User: An exposed phenylalanine sits on a helix in the middle of this site, in a DUF7344 domain-containing protein from Natrinema. How does an 81-residue minibinder fit around it?

Target sequence: MAQTRQATLETDTVFTILSNTTHRSLLWYLSAVERATVRELAGHLAPSNDDGSDSRLESHQSALVALTHDHLPRLAAYGVVDYDRSADDVTIGPNFDEVKPFLTQFEDVEIDSVE

Starting binder: SDEDEEVERIVKALEEEFDEAIDVLEKINPRLAKLIRKKFKRRVRALRKLKKDDPKGFKEVLRTLKFIIRFLFSQVEKAAQ

Computed backbone of the complex, before any changes:
Amino acid sequence: MAQTRQATLETDTVFTILSNTTHRSLLWYLSAVERATVRELAGHLAPSNDDGSDSRLESHQSALVALTHDHLPRLAAYGVVDYDRSADDVTIGPNFDEVKPFLTQFEDVEIDSVE
Amino acid sequence: SDEDEEVERIVKALEEEFDEAIDVLEKINPRLAKLIRKKFKRRVRALRKLKKDDPKGFKEVLRTLKFIIRFLFSQVEKAAQ
């Protein structure tokens, strides 16, 4: 009998989740802030061409659509995030700790302030 | 070209690292190994197609490949315990 409550993620599911660049970027951001609006997440994912003359509001809007229709529902189904559609609010979910160890392994590059 | 040779050098290094561990994982968890091999191969193919005019895309794919290798080694290491 399948037990759905508190289900631990299978390893292939963890890999599938994290082999997606958008998922890694989104979950990395959430690991630091623990709570974000969908709008904030879309801003993080959309390329910020600092002085990009072609400010692509469509790029941000495309990120919003992808988050609300694809990424967040999928991540929420795995329990990695809690996505409250009515509040437009995203928090880390009960299975976040299963992916968290693989997110924190990006910290090696520092000290490029001196050139 | 010099850029193509650099990309192939990078790919060779990644493939050697990957090959070192994937056969071990295949004995332990063949389903996961098949999935990891599939995603690794797809990303290597993508890396080879990227040109110097898409350095952001190249870095993204390279980061994904490094993640795949780290994940692979973590699973091999876990199984050794």

Advisor: That residue is the target's F15. The binder surrounds it with L35, I36 and K39 from helix 2 and F67, I68 and F71 from helix 3, with polar contacts to either side. Every structure and outcome here is a computed prediction, with no laboratory measurement behind it. Each candidate is compared with the template, the best design so far.

User: How does K39→R/R70→S/F71→W do?

Advisor: It ranks far lower, with no reliable pose to inspect. In the template, K39 lies against target F15, R70 grazes Q105 and F106, and F71 nestles among T11, V14, F15 and F102. Tryptophan may be too large for that niche, though any of the three swaps could be responsible.

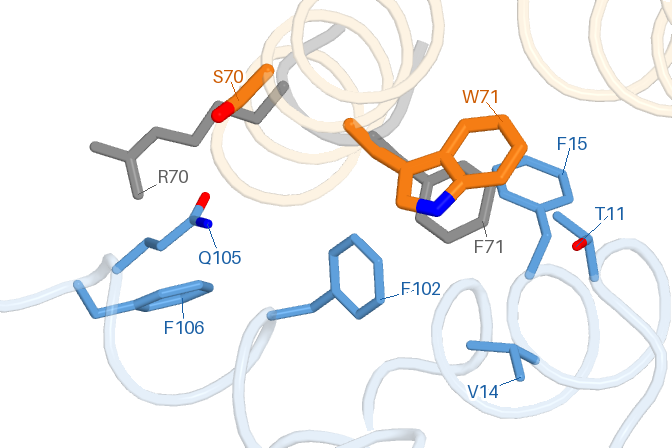
F71→W and R70→S overlaid on the template's pose near target F15, F102 and F106, with old side chains gray, new ones orange and target residues blue. Here and below, any dashes link polar atoms that lie close in one sampled model; the text counts only contacts that most of the models share.

User: What about K39→R/F67→L/I68→L?

Advisor: Predicted binding is sharply reduced, and the model cannot place the binder with confidence. All three original residues touch target F15, and F67 also reaches L18, S19 and R24. The leucines stay hydrophobic but change shape, so oiliness alone may not be enough here.

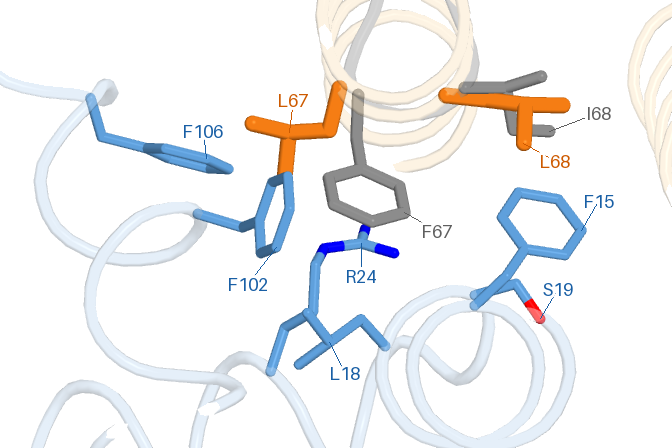
F67→L and I68→L on the template's pose, beside target F15, L18, S19 and R24.

User: And R31→N/L32→S/Q75→T?

Advisor: That combination is predicted to be very harmful, leaving the pose uncertain. Binder R31 forms a salt bridge with target D12, L32 rests on T11 and D12, and Q75 meets T11. Losing the charge and shortening all three side chains plausibly uncovers this end of the target helix.

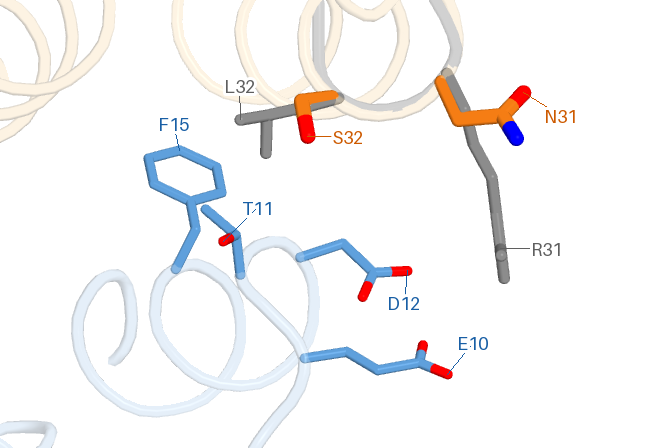
L32→S and R31→N superimposed on the template near target T11 and D12.

User: What happens with K39→Q/Q75→M?

Advisor: The candidate underperforms badly in silico and finds no dependable pose. Lysine has a long hydrocarbon stem, which can cover a ring like target F15, while glutamine brings its polar group closer in. That might explain the loss, but methionine simultaneously replaces the binder's Q75 beside target T11.

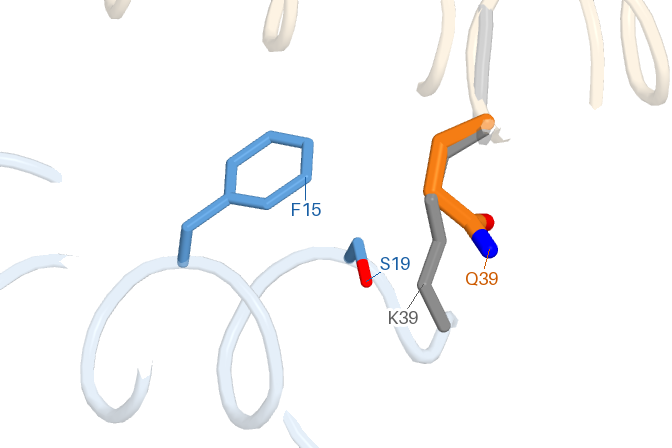
K39→Q modelled on the template's pose next to target F15 and S19.

User: How does K39→N/F71→M compare?

Advisor: It is a much poorer predicted binder, without a trustworthy pose. Asparagine is shorter and more polar than the lysine stem lying on target F15. Methionine trades a rigid ring for a flexible chain between target F15 and F102, so both swaps could loosen the same patch.

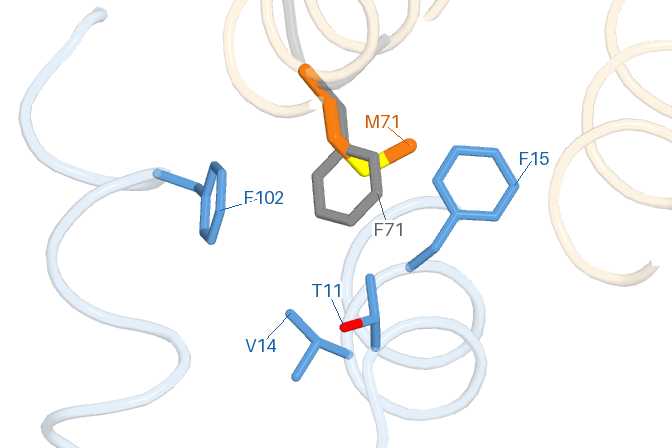
F71→M laid over the template among target T11, V14, F15 and F102.

User: What does F67→V/R70→N/F71→T do?

Advisor: It ranks far below the template, and no clear binding mode emerges. Both helix 3 rings that contact target F15 give way to small, branched residues, which probably leave gaps and are also less suited to a helix. The binder's R70, only brushing the target, changes as well.

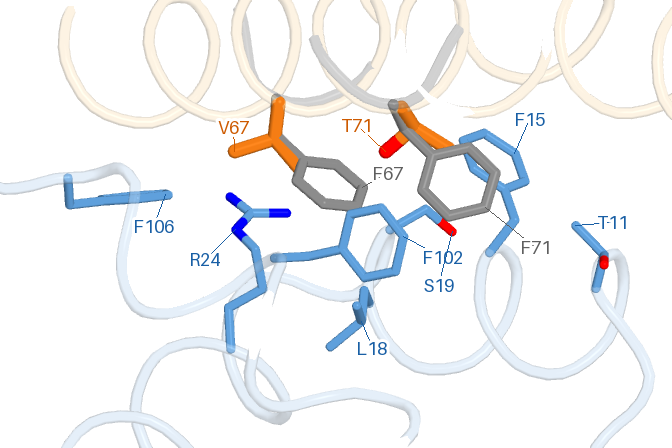
F71→T and F67→V on the template's pose, facing target F15, L18 and F102.

User: Next is L35→S/E60→L/Q75→E.

Advisor: Predicted binding is greatly reduced, with the placement unresolved. Binder L35 spans target D12 and F15, a surface serine is too small to cover. Leucine also replaces E60 near the target's polar T21 and R24, and glutamate adds a charge near T11, so several causes are possible.

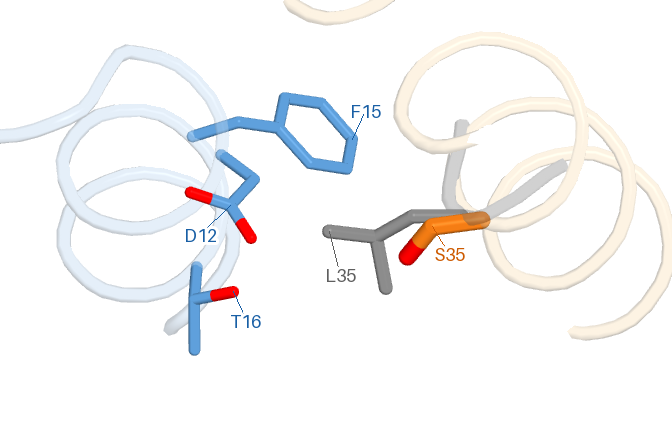
L35→S overlaid on the template beside target D12, F15 and T16.

User: How about L32→H/L35→Y/K39→L?

Advisor: This set is predicted to be strongly harmful and yields no convincing pose. All three positions line helix 2, facing target T11, D12 or F15. Rings in place of two leucines may crowd that face, while leucine at 39 lacks the lysine's reach and charge.

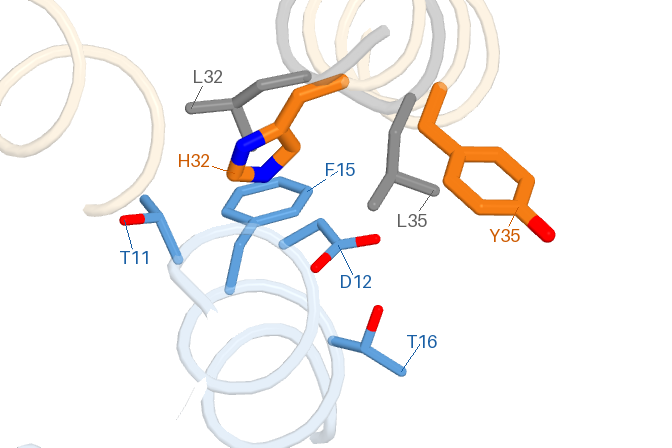
L32→H and L35→Y placed on the template's pose against target T11, D12 and F15.

User: And R31→I/L32→I/T64→R?

Advisor: It underperforms by a wide margin in silico, with no secure pose. Isoleucine at 31 cannot pair with target D12, and at 32 it reshapes the packing on T11 and D12. Binder T64 hydrogen-bonds to target T21 and R24, so an arginine there brings bulk and a possibly repulsive charge.

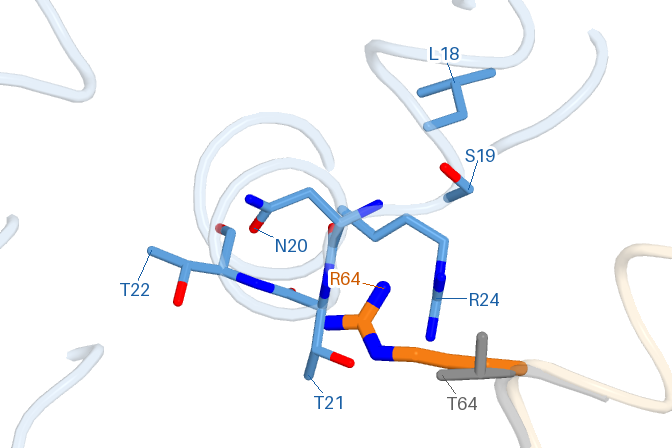
T64→R superimposed on the template near target S19, T21 and R24.

User: Where does K56→M/R63→H/F67→L land?

Advisor: Far lower in the ranking, again without a reliable pose. Binder K56 only skims target P47 and N49, and R63 only skims R24, whereas F67 is well embedded. Losing that ring is the likeliest cause, although F67→L is not tested alone.

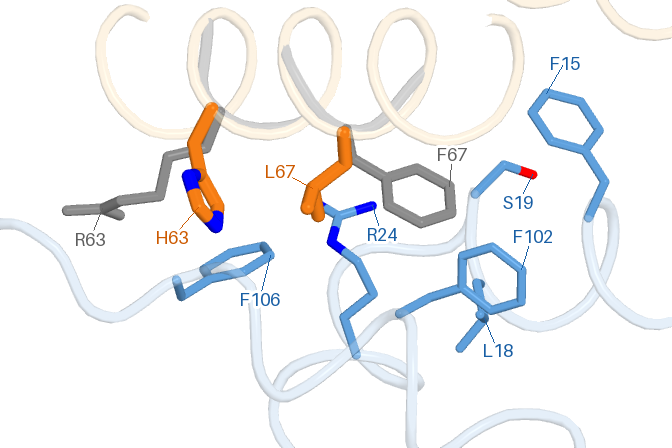
F67→L and R63→H on the template's pose, near target F15, L18 and R24.

User: What comes of R70→T/S74→F?

Advisor: It is a poorer predicted binder, though the drop is not drastic. On helix 3, T70 now sits against target F106, and F74 against F102 and Q105, where the old residues made only glancing contact. These contacts don't explain the decline, and they show that touching more of the target need not help.

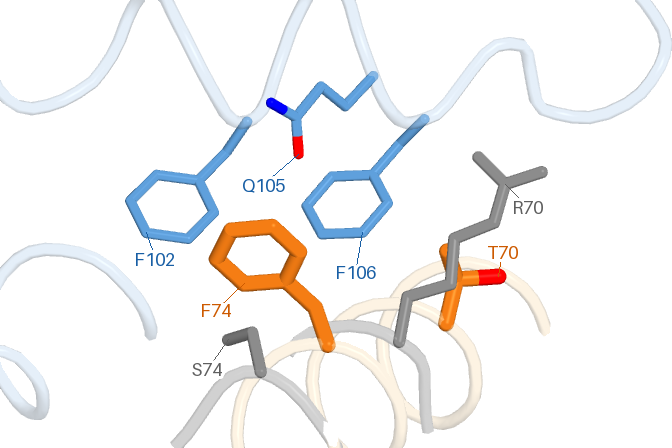
R70→T and S74→F beside target F102, Q105 and F106.

User: What about E6→K/E60→D?

Advisor: This candidate outperforms the template in silico and takes its place, with both swaps carried forward. Binder E60 hardly reaches target T21 and R24, but D60 settles against T21. Aspartate keeps the charge on a shorter arm, which may fit better. Position 6, on helix 1, has no lasting target contact before or after, yet its charge reversal could contribute indirectly.

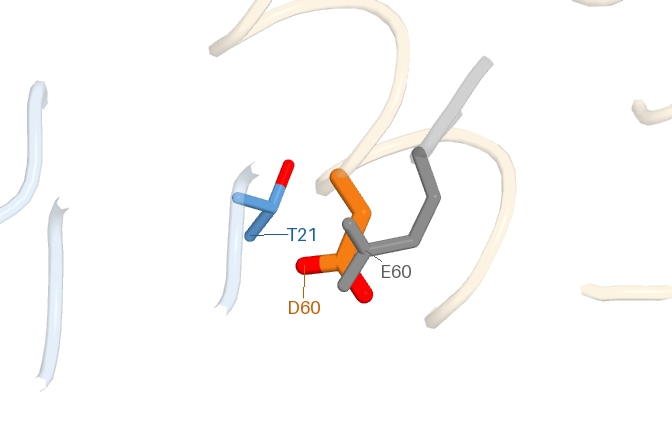
E60→D next to target T21.

User: How does T64→K/R70→H fare?

Advisor: Predicted binding is heavily reduced, and the pose becomes uncertain. In the new template, T64 hydrogen-bonds to target T21 and R24, and R70 forms a salt bridge with target E107. Histidine probably cannot keep that bridge, and lysine at 64, like arginine earlier, puts a long positive side chain where a small hydroxyl fits.

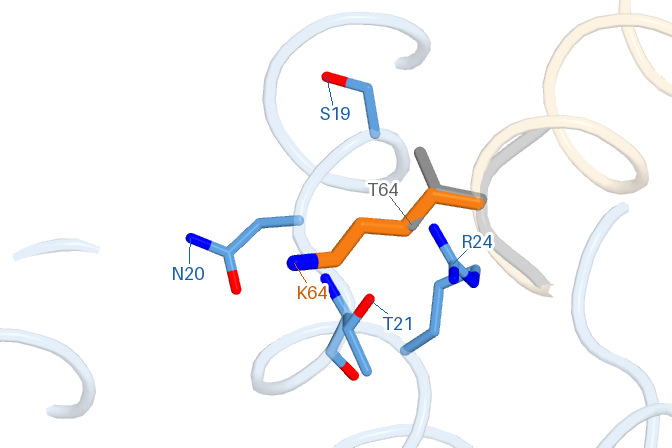
T64→K overlaid on the template's pose by target T21 and R24.

User: And R9→V/I36→W/K59→Y?

Advisor: The trio ranks much lower and has no well-defined pose. Binder I36 sits directly against target F15, where tryptophan may not have room. The other swaps remove positive charges facing the target's acidic tail, where R9 brushes V114 and K59 leans on V109.

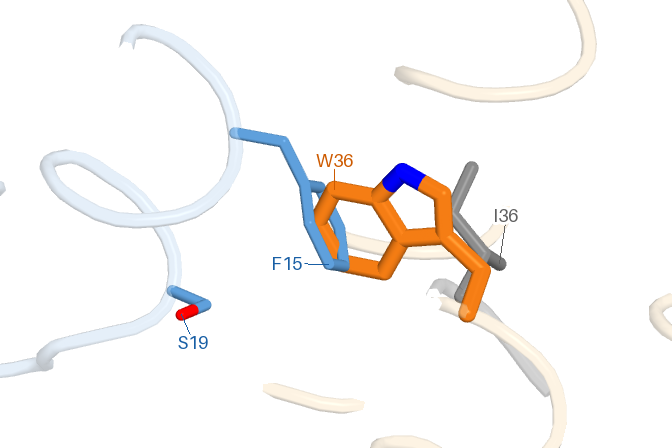
I36→W laid onto the template beside target F15 and S19.

User: What does R9→F/L35→F/F67→L give?

Advisor: A far poorer predicted binder, which the model cannot position reliably. Adding a ring at 35, beside target D12 and F15, does not make up for the other changes, including the ring lost at 67. Every candidate with F67→L fares this way, though always alongside other swaps. Here R9 also changes, on the fringe near target V114.

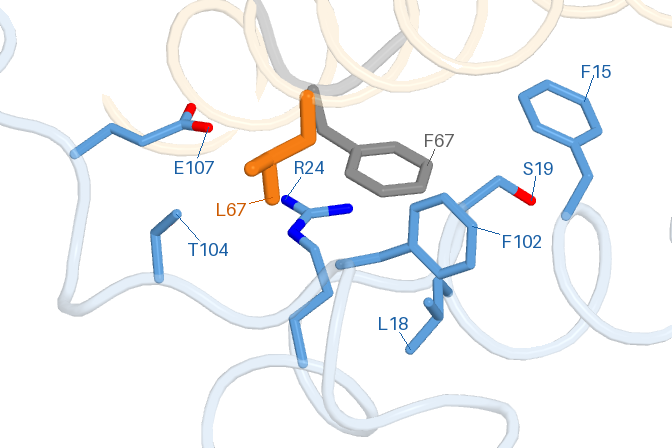
F67→L on the template's pose among target F15, L18, S19 and R24.

User: How about L32→K/K56→N/F71→M?

Advisor: Together they are predicted to be very harmful, and no dependable pose remains. Lysine at 32 could in principle pair with target D12, but it gives up leucine's compact packing there and on T11. Asparagine shortens the side chain resting on target P47, and methionine again removes the ring against F15 and F102.

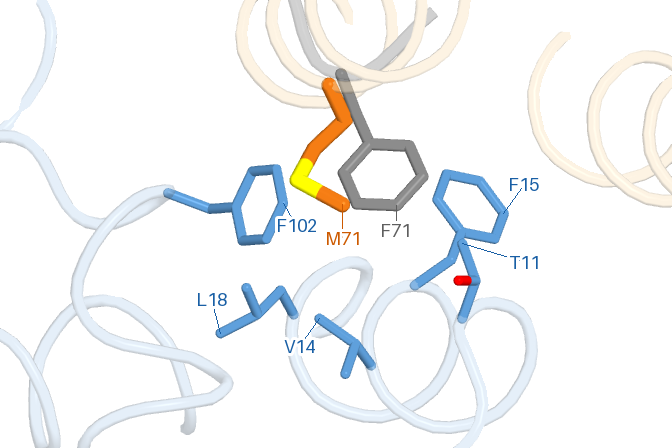
F71→M superimposed on the template near target T11, F15 and F102.

User: And R63→S/Q75→M/K78→R?

Advisor: Predicted binding is improved, and all three swaps enter the template. Binder R63 hydrogen-bonds to the backbone of target E107, whereas S63 bonds to R24 instead. M75 lies against target F102, which Q75 only grazes, and T64 gains a contact with target S19. Position 78 makes no steady contact either way.

A small hydroxyl plausibly suits the target's arginine, and methionine its aromatic ring, but neither effect is isolated. Q75→M also appears in the much lower-ranked candidate with K39→Q, which casts suspicion on the lysine swap, although the templates differ.

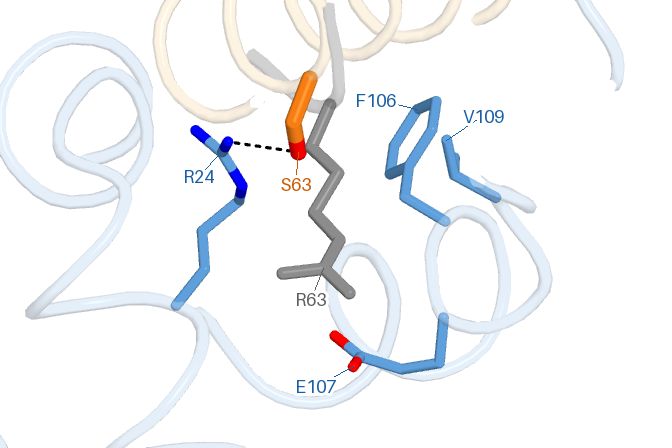
R63→S near target R24, F106, E107 and V109.

User: Which design is best overall?

Advisor: That last candidate, which carries E6→K/E60→D/R63→S/Q75→M/K78→R. It ranks far higher than the start, and its interface is predicted with confidence.

Final binder: SDEDEKVERIVKALEEEFDEAIDVLEKINPRLAKLIRKKFKRRVRALRKLKKDDPKGFKDVLSTLKFIIRFLFSMVERAAQ

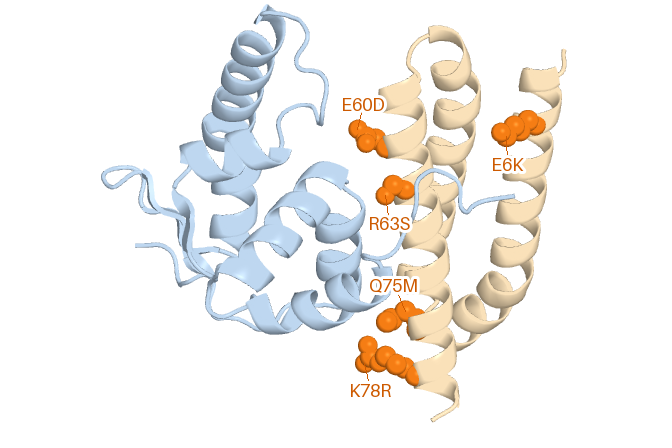
The final complex, with the target pale blue, the binder pale orange and side chains that differ from the start as orange spheres.

User: So what does this target want from a binder?

Advisor: The predictions favor a close-fitting collar around target F15: aliphatic L35, I36 and I68, the long stem of K39, and phenylalanines at 67 and 71. At one end, binder R31 supplies a positive charge for target D12, L32 covers T11 and D12, and hydrophobic M75 meets F102.

At the other end, they favor short polar residues, with binder D60, S63 and T64 engaging target T21 and R24, while R43 hydrogen-bonds to the backbone of S19. Along the target's C-terminal stretch, the final binder sets R70 on F106, K59 on I111 and I10 on V114, and K66 hydrogen-bonds to S113.

They disfavor resizing or reshaping the collar, stripping the D12 contacts, putting long positive residues at 64, and pairing T70 with F74. Because the swaps come in groups, these are patterns rather than verdicts on single residues. Both predicted gains come from adjusting the rim while leaving the residues around target F15 intact.